Scientist: How does a nanobody grip a helical surface where glycines and hydrophobic side chains lie beside charged and polar groups? Our target is the gammaproteobacterial tRNA threonylcarbamoyladenosine biosynthesis protein TsaB.

Target: MTTILALDTSTDYCSVAIWREGLLASRDEHLPRQHTRQLLPMVDEVLREASMSLKDVDAIAFGAGPGSFTGLRICLGFAQGLAYSVDVPLIPVSTLCAVALAASERFSESDVTVLQDARMNELYVGHYRGKTAAQISPVNQDRLLKPNDISVDASSWVVGDGLDLLSDELQEALKPRYLGSVAPSARYIAALALPLFESGATVPAHLAEPVYLRNEVSWQKRVKKSDAINP

Starting nanobody: EVQLVESGGGLVQAGESLRLSCAASGSISDVIWAGWYRQPPGKQREGVAAIFEDGTTLYAESVKGRFAISKANAKNTVYLQMNSLRPEDTAVYYCKVFTDEGDYWGQGTQVTVSS

In silico complex, binder last:
């Protein structure tokens, strides 16, 4: 039986889930600027509710992006740190795919385009088809696009907080197919991680990286810096 | 630029102890965890121990009960106390600090445990 611990801090929400043959426990908390203080207690809470310990986990899945650079680093940091005690692989999961799955489940729609505000007058865009974690797949790669470059298939429903960045004309055209914003909760990241684990799409913990579609903060520059420890 | 400097490595007999230090040349903001990896001869790098901002510690099963990680925030230093050393603990030990902005690595210090 495969047991997956999933984490997401790609948004202002801190989200944890534990999955074995379905969702066993989850926590979602709106914790802006407090992810680093609350995530480990939340992991302990979901493990306790599921009557499990970290040793029972076969893989740790995390919201790999796209999304906030800092939020993605926090998520990766906790996933890597937790792996010290259990020596398990990590499973990076697209946060746009998780949003699409959540939308498909909540609204019973199987063709979803995610438009997320990526700041700086750009959007993260993902287009997914499928109603279940086992079936959902990208129509194309997740992209970073300017508002004027956005097009949405006529068959696709729209979710996310990026609609307001589009031209007035496109906003009006899409409103009849707009479903609102949906969070990439860790329960959906866990569900998506199971087929990825089964197909071997895992990475060693120390080699895992987020998906950076925009290099707003130079990851390469940060890797070059020497170190110090600060509580 | 802040640098991590490991010290305390060396050659010891099985059963003895060593204490590794990882001192930073200045403070680092927004640390998620600090910890140690090791690379045994001819093997891949593996995690040893980590200490999170809130003081939570995690250990690889192979070192649990023998090694203890700690930090002295006022000195910008992380320590690894290694007791009851075994020949299989022989490796280059690397300090790592993971922050919300990037990673810092030390240069590594050799630990050799003879039988």

Colleague: All structures and binding effects here come from computational prediction, not experiment. Numbering runs sequentially along each chain, without an antibody scheme. Each round mutates the incumbent, the best binder so far.

Scientist: In CDR1, Trp33 hydrogen-bonds to the target's Gly77 backbone and lies against Gly77, Gly81 and Tyr84. What does W33R do?

Colleague: It is expected to reduce affinity sharply. No reliable binding arrangement emerges, probably because flexible, charged arginine cannot replace a flat ring over the glycines.

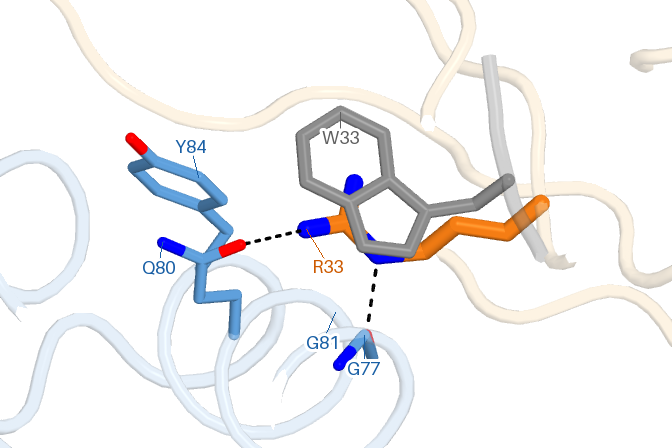
W33R, with the old side chain gray, the new one orange, and target Gly77, Gln80, Gly81 and Tyr84 blue. Only one of the repeated predictions is pictured each time, with dashes for its possible hydrogen bonds; the text counts only contacts that most of the models share.

Scientist: In CDR3, Gly102 makes a backbone hydrogen bond to target Arg73, and Asp103 forms a salt bridge with it. What about G102K/D103Q?

Colleague: Expected affinity falls steeply, and the binder's placement becomes uncertain. Removing an acid while adding a positive charge beside Arg73 may be unfavorable, though the mutations aren't separated.

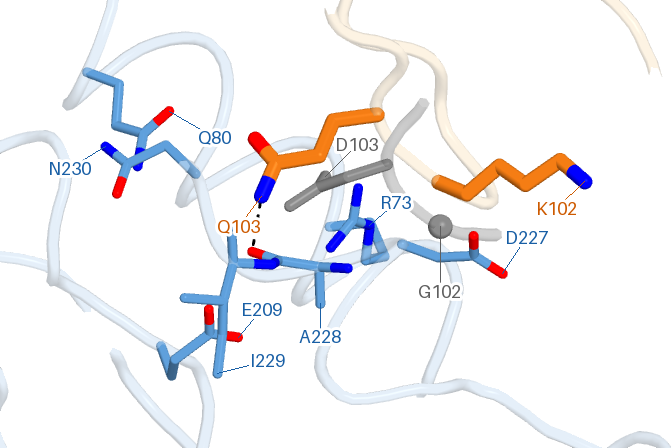
G102K/D103Q with target residues including Arg73 and Gln80.

Scientist: Phe98 in CDR3 rests against target Arg73, Leu76, Gly77 and Gln80. How does F98G fare?

Colleague: A large reduction in affinity is expected, with no dependable complex. Glycine presumably leaves a cavity and loosens the loop.

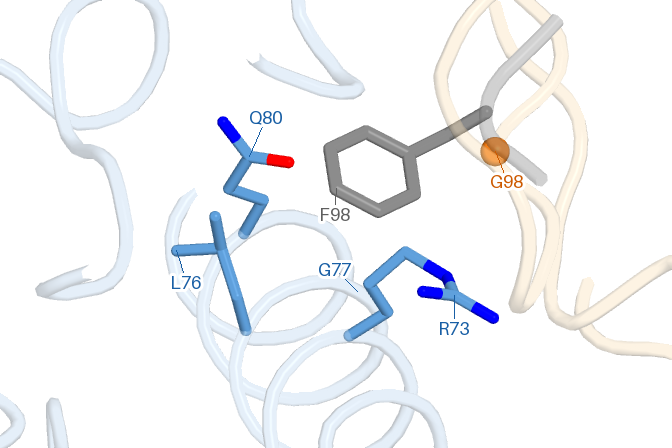
F98G with target Arg73, Leu76, Gly77 and Gln80.

Scientist: And Y104K, at a CDR3 tyrosine with no consistent target contact?

Colleague: That is expected to reduce affinity greatly. The binder finds no convincing position, which the contacts don't explain.

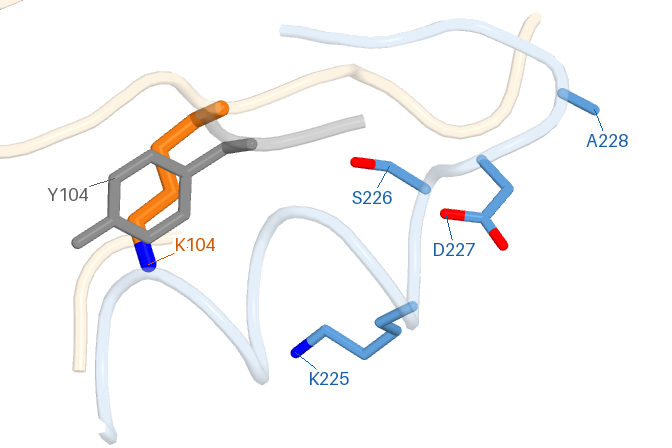
Y104K with target Lys225, Ser226, Asp227 and Ala228.

Scientist: D30G/G102R changes CDR1's Asp30, which has no lasting contact, and Gly102, whose backbone bonds to target Arg73. What happens?

Colleague: The pair is expected to enhance affinity and becomes the incumbent. The binder shifts, Arg102 keeps the backbone bond, and Gly30 makes no stable contact. These contacts reveal neither the reason nor which mutation helps.

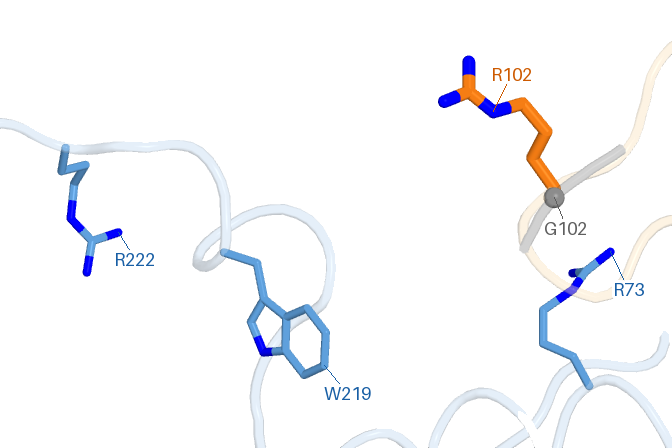
G102R with target Arg73, Trp219 and Arg222.

Scientist: CDR1's Ile32 sits against target Ile74, Gly77 and Phe78, and CDR2's Thr56 against target Leu40. What follows from I32L/T56S?

Colleague: Much weaker binding is predicted, without a well-defined complex. Both mutations remove branching near the backbone, so the fit may depend on precise shape.

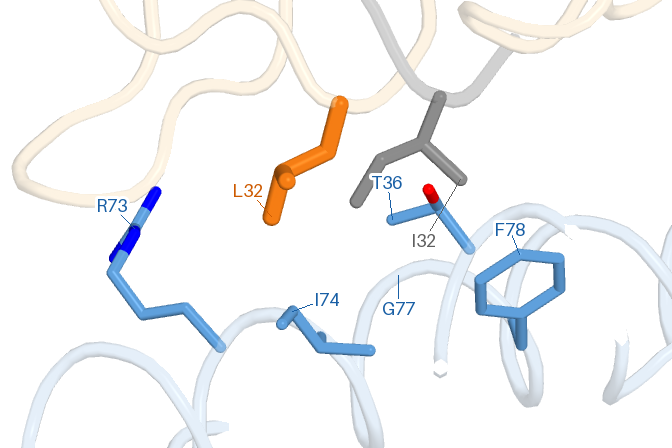
I32L with target residues including Ile74, Gly77 and Phe78.

Scientist: I32Y/D100G alters that same isoleucine and CDR3's Asp100, which touches target Thr70. What is the result?

Colleague: They are expected to reduce affinity severely, leaving no trustworthy arrangement. Tyrosine might crowd the hydrophobic patch, and glycine might slacken CDR3.

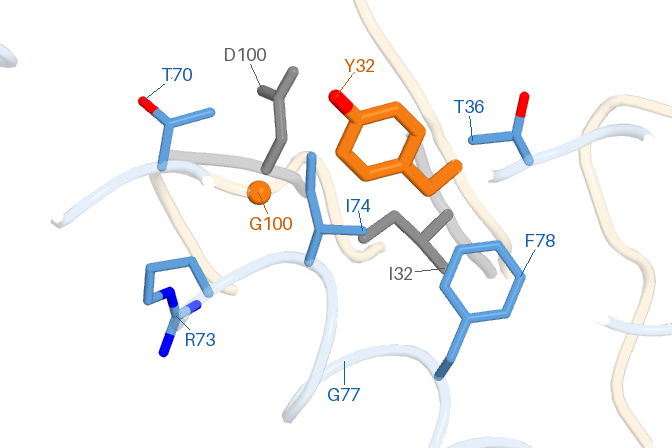
I32Y/D100G with target residues including Thr70, Ile74 and Phe78.

Scientist: What about F98Q/D103T, replacing the ring over target Leu76 and Gly77 and the acid paired with target Arg73?

Colleague: Predicted affinity drops far below the incumbent's, and the binding geometry is unresolved. Lost aromatic packing, lost charge pairing or both could be responsible.

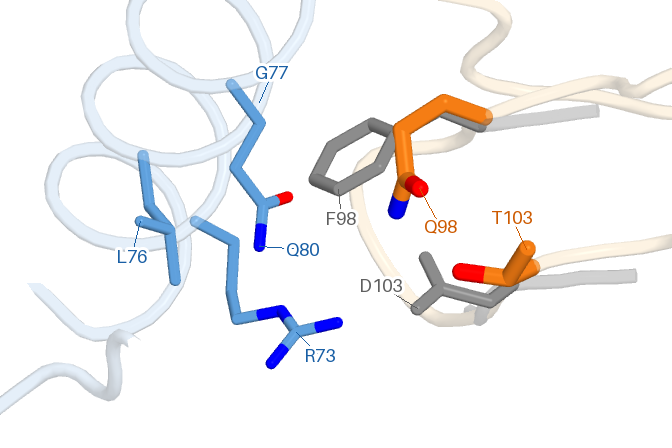
F98Q/D103T with target Arg73, Leu76, Gly77 and Gln80.

Scientist: Asp100 lies against target Thr70. What does D100I do?

Colleague: It is expected to enhance affinity, and joins D30G/G102R in the incumbent. Ile100 retains the Thr70 contact and adds a backbone hydrogen bond to target Arg73. A branched, nonpolar side chain plausibly seats the loop better.

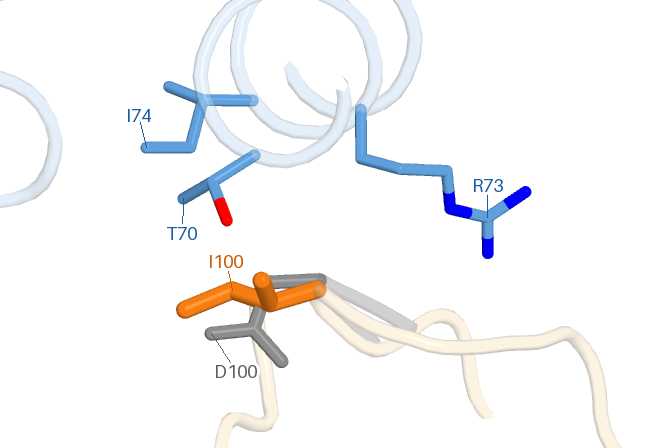
D100I with target Thr70, Arg73 and Ile74.

Scientist: Gly35 in CDR1 just grazes target Tyr84. How about G35S?

Colleague: A steep reduction in affinity is expected. Ser35 still only grazes Tyr84, but binder Tyr37 loses target His206, and binder Lys96 loses its hydrogen bond to target Gln80. Even a small side chain here may displace its neighbors.

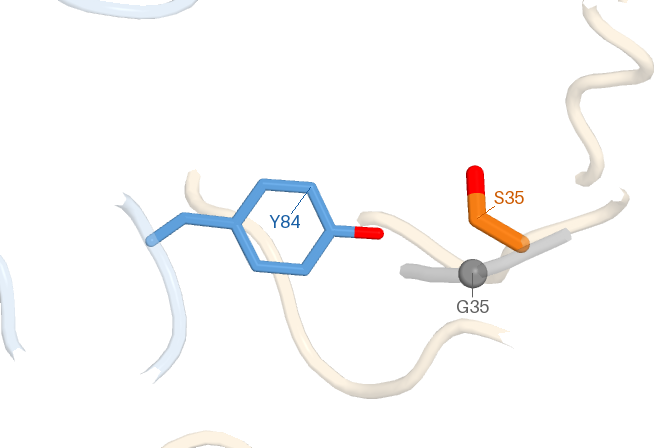
G35S with target Tyr84.

Scientist: F98Q/R102L changes the ring spanning target Arg73, Leu76, Gly77 and Gln80, and the arginine whose backbone bonds to Arg73. How does it compare?

Colleague: It is expected to reduce affinity substantially. Gln98 touches Gly77 and hydrogen-bonds to Gln80, while Leu102 hardly reaches Arg73. The binder shifts, and its Ile32, Tyr37 and Ala50 lose target Ile74, His206 and Tyr84, respectively. The new bond apparently cannot offset these losses.

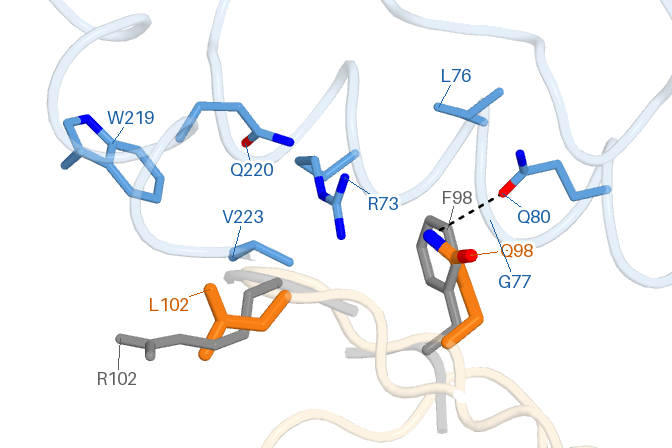
F98Q/R102L with target residues including Arg73, Gly77 and Gln80.

Scientist: What about R102P, at that same backbone link to target Arg73?

Colleague: Affinity is expected to fall. Pro102 only brushes target Arg73 and Lys221, and the hydrogen bond disappears. Proline's constrained backbone, lacking an amide hydrogen, probably suits this link poorly.

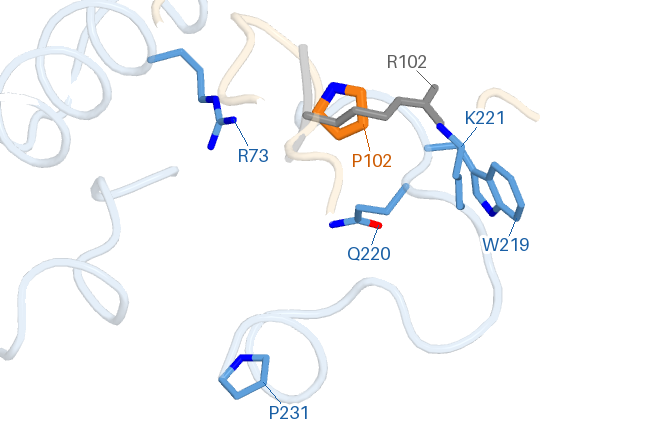
R102P with target residues including Arg73 and Lys221.

Scientist: CDR2's Ala50 meets target Tyr84, while CDR3's Glu101 skims target Phe69 and Arg73. What comes of A50R/E101Y?

Colleague: Together they are expected to reduce affinity sharply, with no credible docking. Arginine may be too large beside Tyr84, although Tyr101 could also contribute.

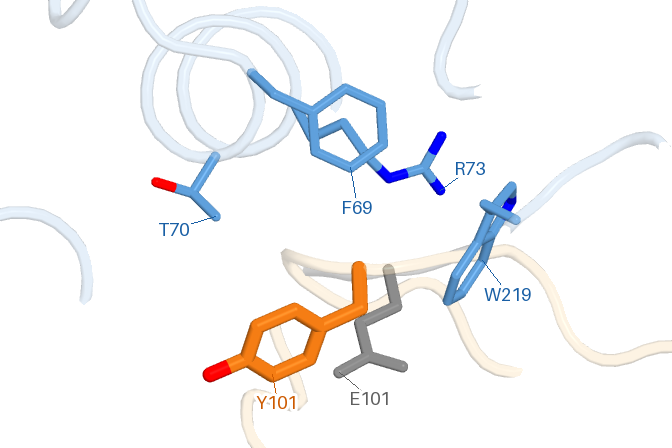
E101Y with target Phe69, Thr70, Arg73 and Trp219.

Scientist: And F98I/R102W, exchanging the ring over target Gly77 and the arginine bonded to target Arg73?

Colleague: Expected affinity is much lower. Trp102 keeps the backbone bond and lies against target Lys221, Arg222 and Lys224, but Ile98 makes only glancing contacts. Binder Lys96 switches from target Gln80 to Tyr84, which binder Ala50 loses. Added contacts elsewhere seemingly cannot compensate for a loosened center.

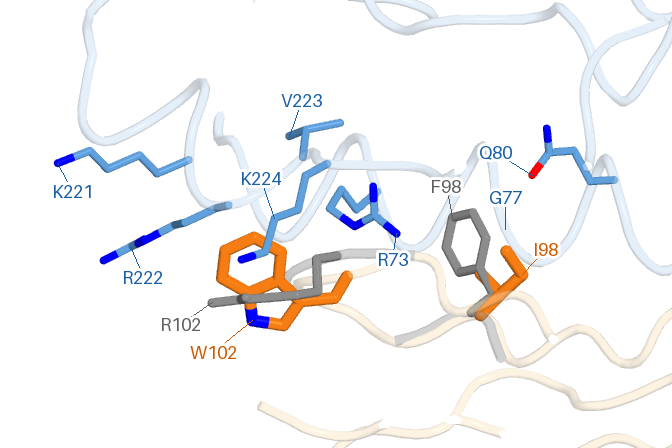
F98I/R102W with target residues including Arg73, Gly77, Lys221 and Arg222.

Scientist: Trp33 now covers target Gln80, Gly81 and Tyr84 while bonding to Gly77's backbone. CDR2's Leu58 touches target Leu82 and Ser85. What does W33F/L58E do?

Colleague: This pair is expected to enhance affinity and is carried forward. Phe33 gives up the hydrogen bond but covers all those residues. Glu58 keeps leucine's contacts and hydrogen-bonds to Ser85. Binder Phe52 gains target Leu82, and binder Ile100 gains target Ile74 while losing its Arg73 bond. Closer packing or the new polar contact may help, but neither mutation is isolated.

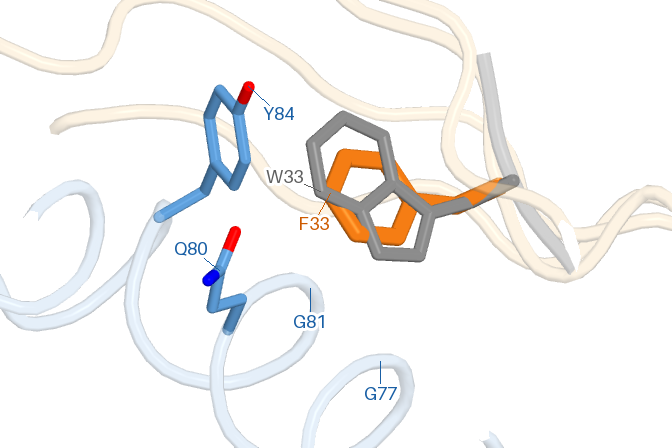
W33F with target Gly77, Gln80, Gly81 and Tyr84.

Scientist: Thr56 rests on target Leu40. What about T56S alone?

Colleague: Predicted affinity is essentially unchanged, so the incumbent stays. Ser56 scarcely reaches Leu40, suggesting that contact matters little. This points toward I32L in the earlier I32L/T56S loss, although the background differs.

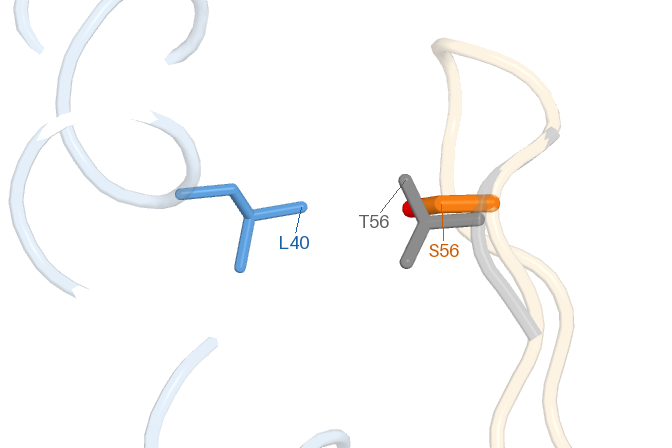
T56S with target Leu40.

Scientist: Which design is best overall?

Colleague: The one carrying D30G/W33F/L58E/D100I/G102R, a combination expected to enhance affinity greatly over the start.

Final nanobody: EVQLVESGGGLVQAGESLRLSCAASGSISGVIFAGWYRQPPGKQREGVAAIFEDGTTEYAESVKGRFAISKANAKNTVYLQMNSLRPEDTAVYYCKVFTIERDYWGQGTQVTVSS

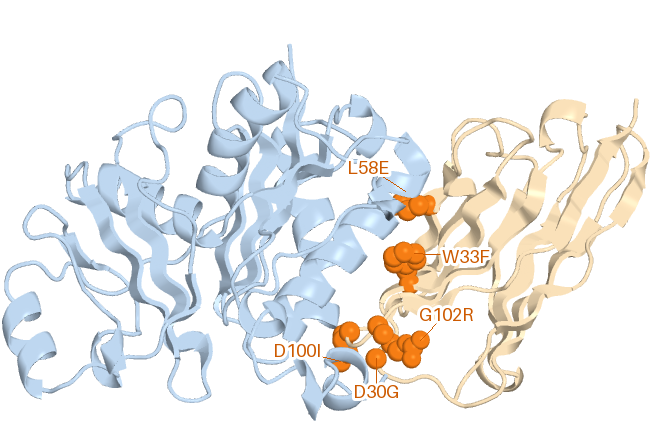
The final complex, with the target pale blue, the binder pale orange and side chains differing from the start as orange spheres.

Scientist: So what does this target want from a binder?

Colleague: The predictions favor aromatic rings at binder positions 33 and 98, covering the target helix around Gly77 and Gly81 alongside the binder's Ile32 and Phe52. They favor nonpolar Ile100 against target Thr70 and Ile74 and, at least together with Phe33, Glu58 bonding to target Ser85. Around target Arg73, the favored design keeps backbone bonds from binder positions 99 and 102 and an acid at 103.

They also favor keeping the binder's Gly35, Tyr104 and probably a small residue at 50. They argue against arginine at 33, proline at 102, removing the ring at 98 and, less directly, reshaping Ile32.